# Designing a minibinder against small ribosomal subunit protein bS6

The target was small ribosomal subunit protein bS6 from Candidatus Shapirobacteria.

Target sequence: MKRNYELVVILNSEIKAEEQEETVSRIKKIISSVKGELISAKDWGKKEFTYPINKKPSGVYFLFEYEAEPQTVTLVKQRLQLEEKVVRYLLTVVERRPVKS

Starting binder: HTIDLIDPEKGERVVVELDEDEDGALGIYFTFYFKGKVQMSRAVTASQMFELAQKNKLSKQAFEMAFLFQ

Predicted structure:
């Protein structure tokens, strides 16, 4: 059963726009490589960090919304960790087990 | 993993719990307290967290800390 995921990626803000686009393209290919269905990709823009991360003062935030089988999450995380231009990522599940109110 | 943010002047407390789902992805849960009483408790998405940080309703440091639990 497929689930909806949100993947937030922080890219190195010091790279050129062409390199950012290439990195975004590779992230989309990671999603498709696990038979994921990309729903949207949004550029959230460059943001300054509260404290430097990897000695960098800022990063460019992207949101990828996609649908995939739960078994693929670990592989997506592993492949993202190989991306040199990715400073950090946050992979969350959108739809989860019910939470009591 | 838990991020606990207290604003004693406003009587506000936000608890952010990050819990790894069986898939290996993170689930994010907010509990908002006002004057020691729970006002809201719900699951949130990463985009909802980002929006809260942009609106200064969640500290930017707390949002940034969530990335450390991946």
């Amino acid at each position: 059963m497929k689930r909806n995921y949100e993947l937030v990626v922080i890219l190195n803000s010091e790279i050129k726009a062409e390199e950012q686009e290439e990195t975004v393209s590779r992230i989309k290919k990671i999603i498709s490589s696990v038979k994921g269905e990309l729903i949207s990709a949004k550029d959230w823009g460059k943001k300054e960090f509260t404290y430097p991360i990897n000695k960098k003062p800022s990063g460019v935030y992207f949101l990828f919304e996609y649908e995939a089988e739960p078994q693929t999450v670990t592989l997506v995380k592993q492949r993202l960790q190989l991306e040199e231009k990715v400073v950090r990522y946050l992979l969350t599940v959108v739809e989860r087990r019910p939470v009591k109110s | 993993h838990t991020i606990d943010l207290i604003d004693p002047e406003k009587g506000e407390r936000v608890v952010v719990e990050l819990d790894e789902d069986e898939d290996g992805a993170l689930g994010i849960y907010f509990t908002f307290y006002f004057k020691g009483k729970v006002q809201m408790s719900r699951a949130v998405t990463a985009s909802q967290m980002f929006e809260l940080a942009q609106k200064n309703k969640l500290s930017k440091q707390a949002f940034e800390m969530a990335f450390l639990f991946q």

Nothing was measured in a lab: every structure and every effect described here came from a prediction model.

## Step 1: E22T + F63P

E22T + F63P left predicted binding essentially unchanged, so the starting design remained the incumbent. Binder loop residue Glu22 had formed a salt bridge with target Arg97, and Phe63, in the binder's second helix, had rested on target Tyr61. Neither replacement kept a steady contact, and binder Gln70 let go of target Leu91. The contacts did not explain why these losses cost so little.

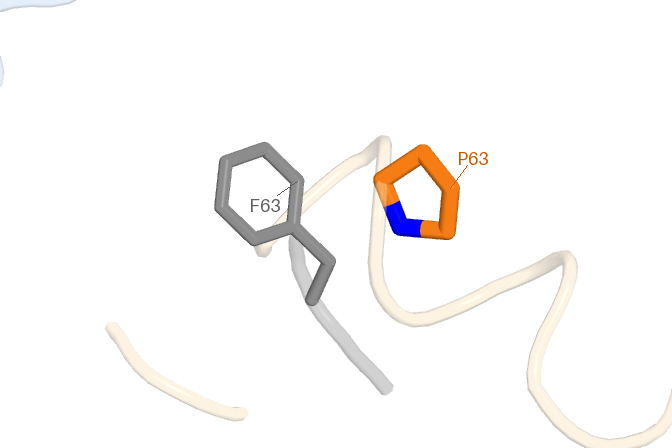
F63P, with the old binder overlaid on the new pose, the old side chain gray and the new one orange; target residues, blue in close-ups, are too distant to appear. In every panel, a dashed line is a polar contact in that particular model; the text counts only contacts that most of the models share.

## Step 2: A46R + Q70L

A46R + Q70L was computed to be strongly unfavorable. Ala46, in the binder's first helix, had made a backbone hydrogen bond to target Glu6. Binder loop residue Gln70 had lain against target Tyr89, Leu90 and Leu91, hydrogen-bonding to the last one's backbone. The variant could not be placed reliably. Arginine's bulk or leucine's inability to form side-chain hydrogen bonds could have been responsible.

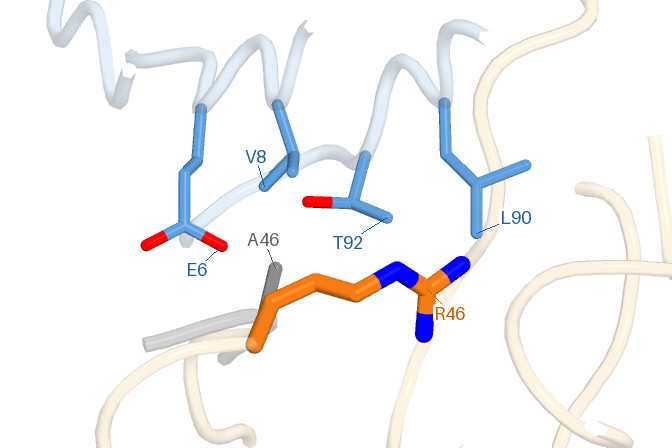
A46R near target Glu6, Val8, Leu90 and Thr92.

## Step 3: A25W + L68W

A25W + L68W gave a poorer predicted binder. Ala25, on the binder's third strand, had nestled against target Tyr5, Leu91 and Thr92, while Leu68, in the second helix, only grazed target Arg88. The model found no dependable pose. Tryptophan may have crowded the snug site at 25, though neither substitution was tested alone.

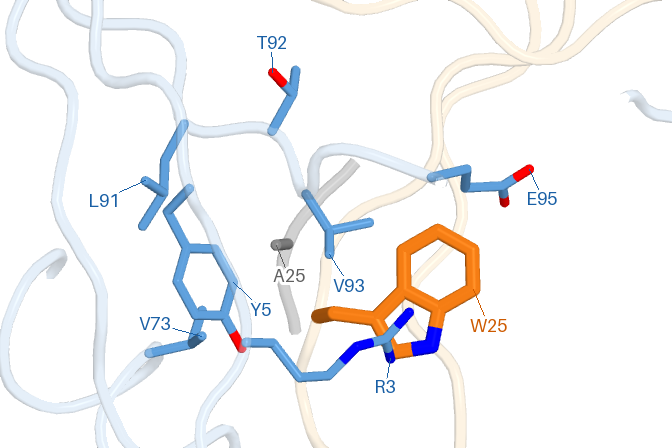
A25W among target residues including Tyr5, Leu91, Thr92 and Val93.

## Step 4: F30L

F30L was expected to help, and the variant became the incumbent. Neither side chain at this third-strand position touched the target consistently. Binder Asp23 even lost its salt bridge to target Arg3, and binder Gln70 its packing against target Leu91. The contacts left the gain unexplained; leucine perhaps suited the binder's own fold better.

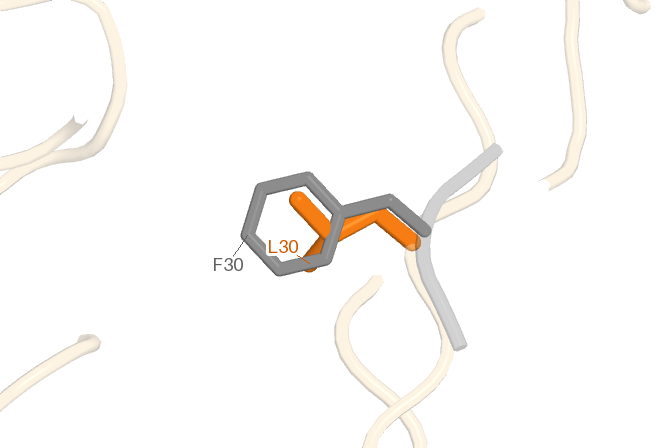
F30L, with no target residue near enough to draw.

## Step 5: A46H

With A46H, the design was far less likely to bind, by the model. Binder Ala46 had hydrogen-bonded through its backbone to target Glu6, but histidine yielded no trustworthy pose. A backbone bond requires a close approach, which a larger side chain probably disturbed.

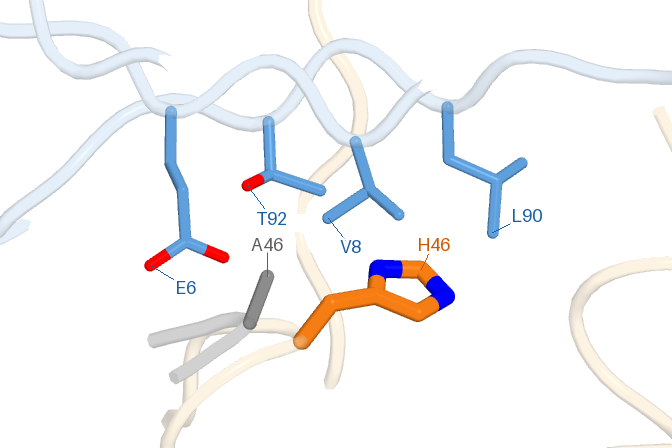
A46H beside target Glu6, Val8, Leu90 and Thr92.

## Step 6: A46W + Q54L

The modelled interaction got much weaker with A46W + Q54L. Binder Trp46 kept the backbone bond to target Glu6 and added packing against target Val8, Trp44, Tyr61 and Leu90, while binder Phe67 lost target Tyr89. In the first helix, Gln54 had brushed target Lys47, and leucine made no lasting contact. The extra packing brought no net benefit, perhaps because accommodating the large ring strained the fit.

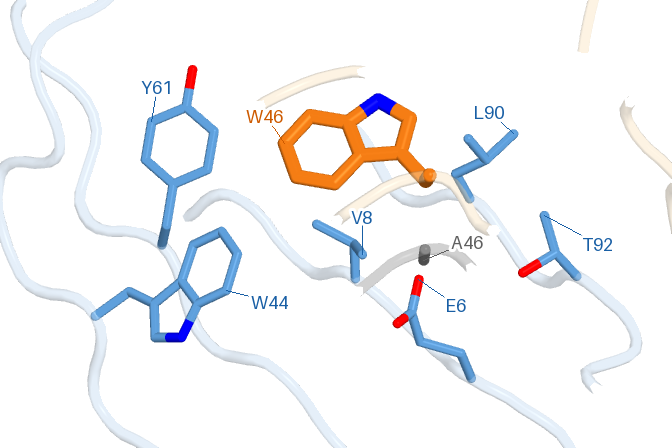
A46W with target Glu6, Val8, Trp44, Tyr61, Leu90 and Thr92.

## Step 7: F63L

F63L was expected to hurt. Leucine lost the binder's aromatic contact with target Tyr61, and new packing by binder Phe50 and Gln61 did not compensate. Ring-to-ring contact may have been useful here, but it could not be the whole explanation: proline had also lost it in step 1, in a paired change with no net cost.

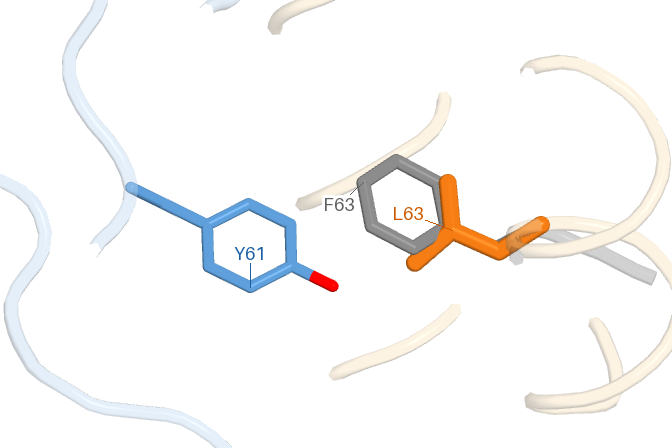
F63L next to target Tyr61.

## Step 8: A46E + F50Y

A46E + F50Y produced a much poorer predicted binder. In the binder's first helix, Ala46 had bonded to target Glu6, and Phe50 had leaned on target Trp44 and Lys47. No reliable pose emerged. Glutamate would have brought bulk and a like charge near Glu6, consistent with a preference for a small residue at 46, although tyrosine's added hydroxyl could also have mattered.

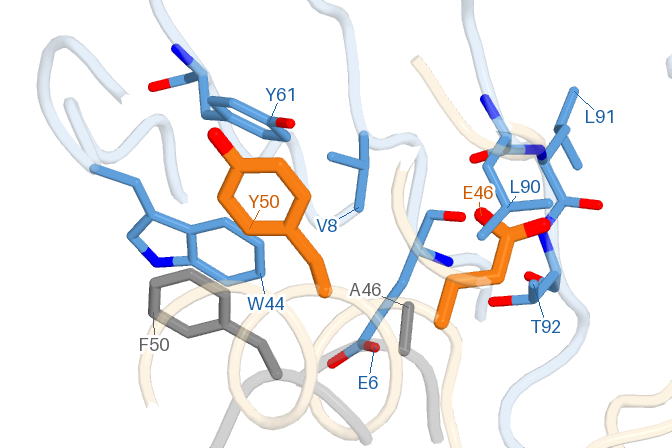
A46E + F50Y overlaid on the earlier design's pose, near target residues including Glu6, Trp44 and Tyr61.

## Step 9: A43L + F63A

The model judged A43L + F63A unfavorable. On the binder's fourth strand, Leu43 reached target Glu95, where alanine had made no steady contact. Binder Ala63, however, lost phenylalanine's packing against target Tyr61. That loss echoed step 7, but placing a hydrophobic leucine against a charged residue might also have contributed.

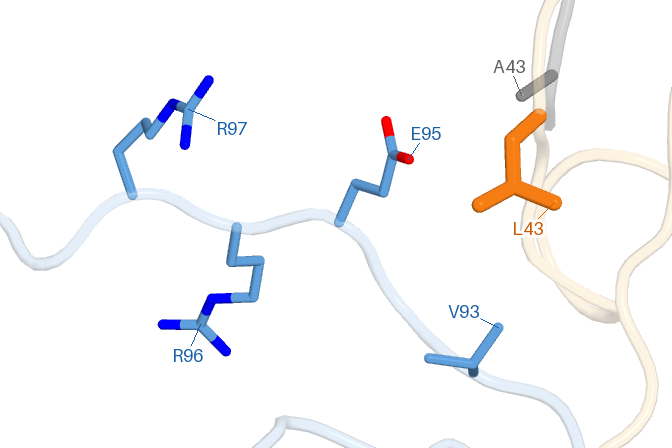
A43L near target Val93, Glu95, Arg96 and Arg97.

## Step 10: M49F

M49F made the modelled interaction much stronger and was carried into the new incumbent. Methionine, in the binder's first helix, had only skimmed target Leu90, and phenylalanine made no steady target contact. Elsewhere, binder Lys60 gained a hydrogen bond to the backbone of target Glu48, and binder Gln61 settled against target Thr50, while packing on target Val73 and Val94 was lost. The benefit was probably indirect, with the ring perhaps bracing the binder's helices.

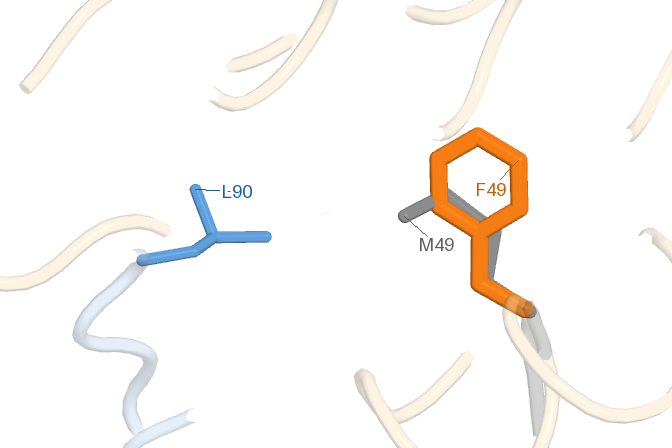
M49F near target Leu90.

## Step 11: L26F + S47K

L26F + S47K was computed to be favorable, and both substitutions joined the incumbent. Binder position 26 kept its backbone hydrogen bonds to the target strand at Leu91 and Val93, and its new ring covered target Leu90. In the first helix, binder Lys47 gave up serine's side-chain bond to target Glu6 but kept the backbone one, and lay against target Trp44. The added nonpolar packing may have outweighed the nearby like charge of target Lys42, but neither substitution could be credited separately.

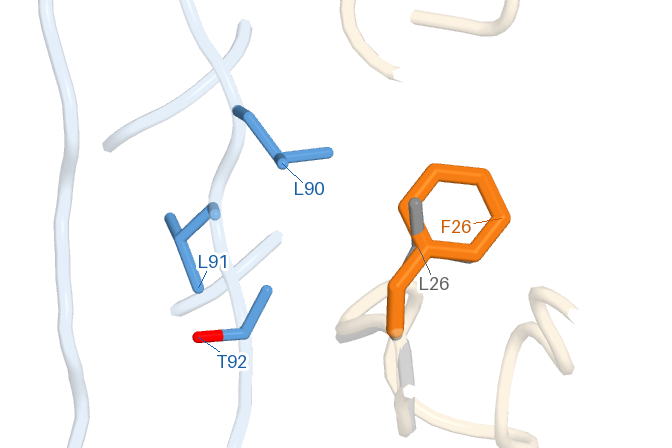
L26F beside target Leu90, Leu91 and Thr92.

## Step 12: F67S

F67S was expected to hurt severely. Phe67, in the binder's second helix, had filled a largely hydrophobic patch formed by target Val8, Ile10, Tyr61, Arg88, Tyr89 and Leu90. Small, polar serine merely grazed Arg88. The pose shifted, and binder Lys60 and Gln61 lost their holds on target Glu48 and Thr50, suggesting that the ring had anchored the helix.

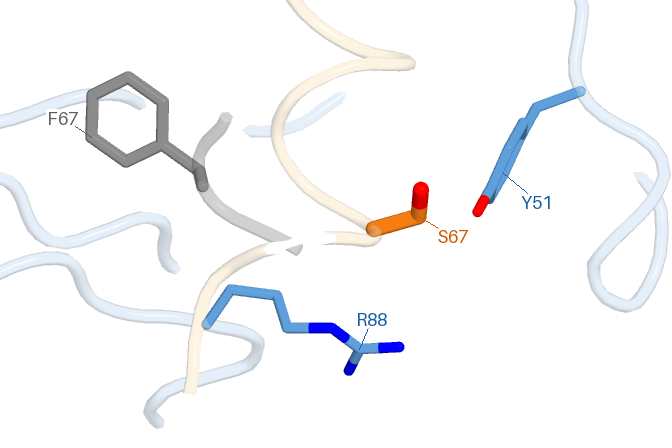
F67S near target Tyr51 and Arg88, with the old binder overlaid on the new pose.

## Step 13: D23M + Q70L

D23M + Q70L left the design much less likely to bind, by the model. In the binder's loop, Met23 preserved aspartate's packing on target helix residues Pro70 and Val73 and added a backbone bond to target Thr74. Binder Leu70 kept target Leu90 but lost Tyr89. These modest changes did not account for so large a drop, though both substitutions removed polar groups that may have suited exposed loops.

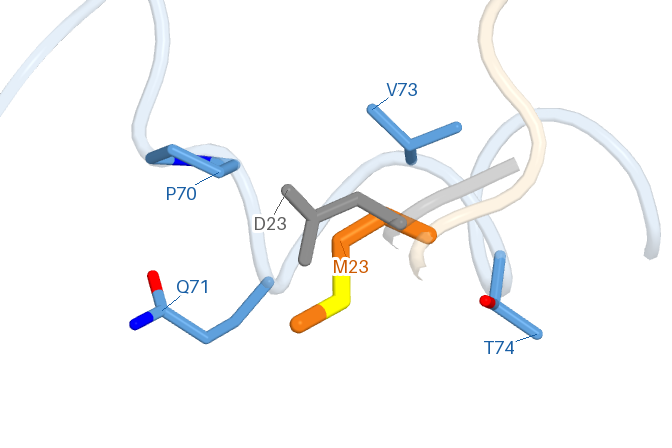
D23M with target Pro70, Gln71, Val73 and Thr74.

## Step 14: D23F + F50V

Under D23F + F50V, the modelled interaction weakened. Binder Phe23 retained target Pro70 and Val73, reached Gln71 and made a backbone bond to Thr74. The shorter binder Val50 still touched target Trp44 but no longer target Lys47. Either reduced coverage at 50 or a hydrophobic residue at 23 could have been the cost.

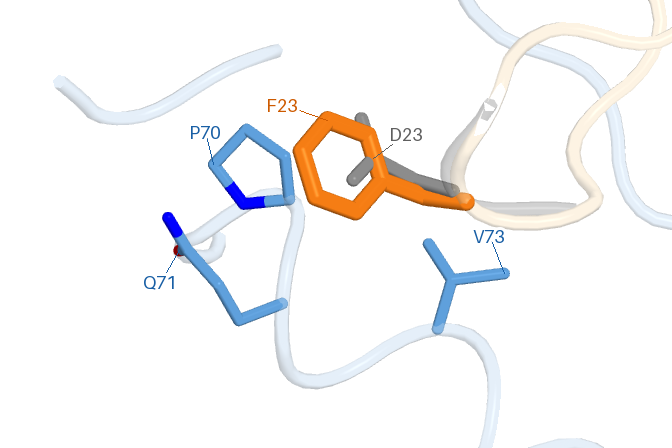
D23F against target Pro70, Gln71 and Val73.

## Step 15: A66R

A66R yielded a far poorer predicted binder. Ala66, in the binder's second helix, had lightly touched target Leu90; arginine found no steady partner. Binder Phe67 lost target Tyr61, and binder Lys60 lost its bond to target Glu48. Despite a new salt bridge from binder Asp19 to target Lys100, the long, charged side chain apparently unsettled the helix beside the hydrophobic patch.

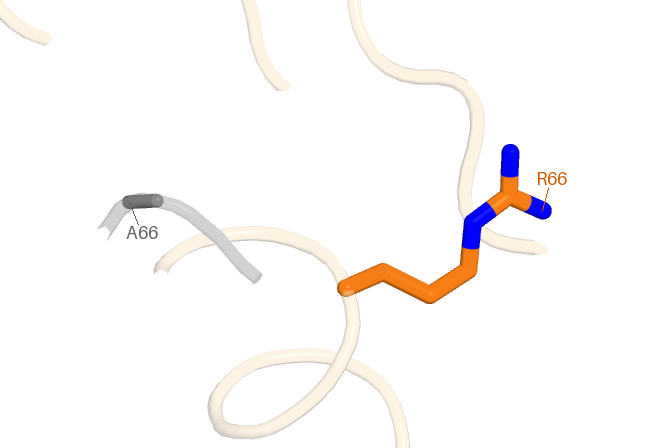
A66R, with the old binder overlaid on the new pose and no target residue close enough to show.

## Step 16: F26Q + E64D

F26Q + E64D was computed to be highly unfavorable. Binder Gln26 kept the strand's backbone bonds and still touched target Leu90, now with a polar side chain. In the second helix, binder Asp64 kept glutamate's hydrogen bonds to the side chain and backbone of target Thr50 but lost target Phe49. The pose shifted, possibly because the shorter acid had to draw closer or because glutamine covered Leu90 poorly.

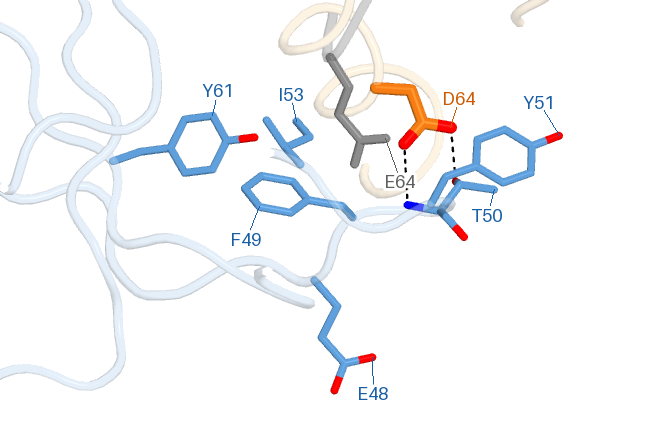
E64D among target residues including Glu48, Phe49, Thr50 and Tyr51.

## Step 17: Y29W

Y29W was predicted to be roughly neutral, and the incumbent stood. Tyr29, on the binder's third strand, had rested against target Arg97 and Lys100, whereas tryptophan held neither. Those contacts near the target's C-terminus therefore seemed to contribute little.

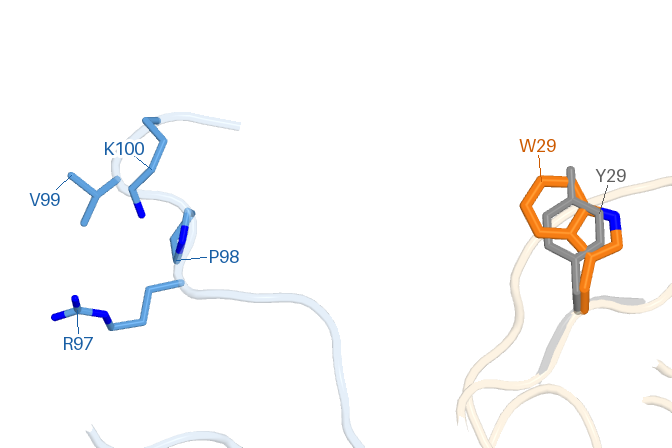
Y29W near target Arg97, Pro98, Val99 and Lys100.

## The final design

The best design came from step 11 and carried L26F + F30L + S47K + M49F. It was a far better predicted binder than the start, with a confidently modelled interface.

Final binder: HTIDLIDPEKGERVVVELDEDEDGAFGIYLTFYFKGKVQMSRAVTAKQFFELAQKNKLSKQAFEMAFLFQ

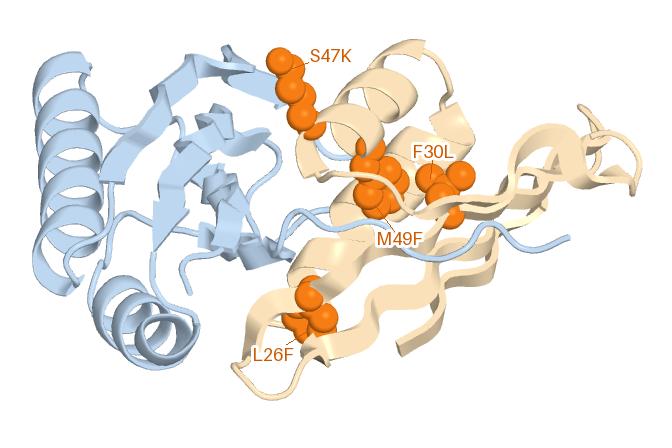
The final complex, with the target pale blue, the binder pale orange and the side chains that differ from the start as orange spheres.

## What this target wants from a binder

The predictions favored a large aromatic residue at binder position 67, filling the target patch around Val8, Ile10, Tyr61 and Leu90. They also favored keeping alanine at binder positions 46, whose backbone bonded to target Glu6, and 66, beside target Leu90. Phenylalanine was preferred to leucine at binder position 63, against target Tyr61, although losing that contact was not always costly. Binder Leu30 and Phe49 helped without steady target contacts, presumably through the fold.

Other preferences rested on paired substitutions and were less certain. The best model joined the binder's third strand to target Leu91 and Val93 by backbone bonds, with a small Ala25 and an aromatic Phe26. It placed binder Lys47 and Phe50 against target Trp44, and binder Glu64 against target Phe49 and Thr50.

The predictions argued against larger residues at binder position 46, arginine at 66, a small polar residue at 67 and, more tentatively, hydrophobic replacements for binder Asp23 and Gln70. Added contacts alone were no guarantee of better predicted binding.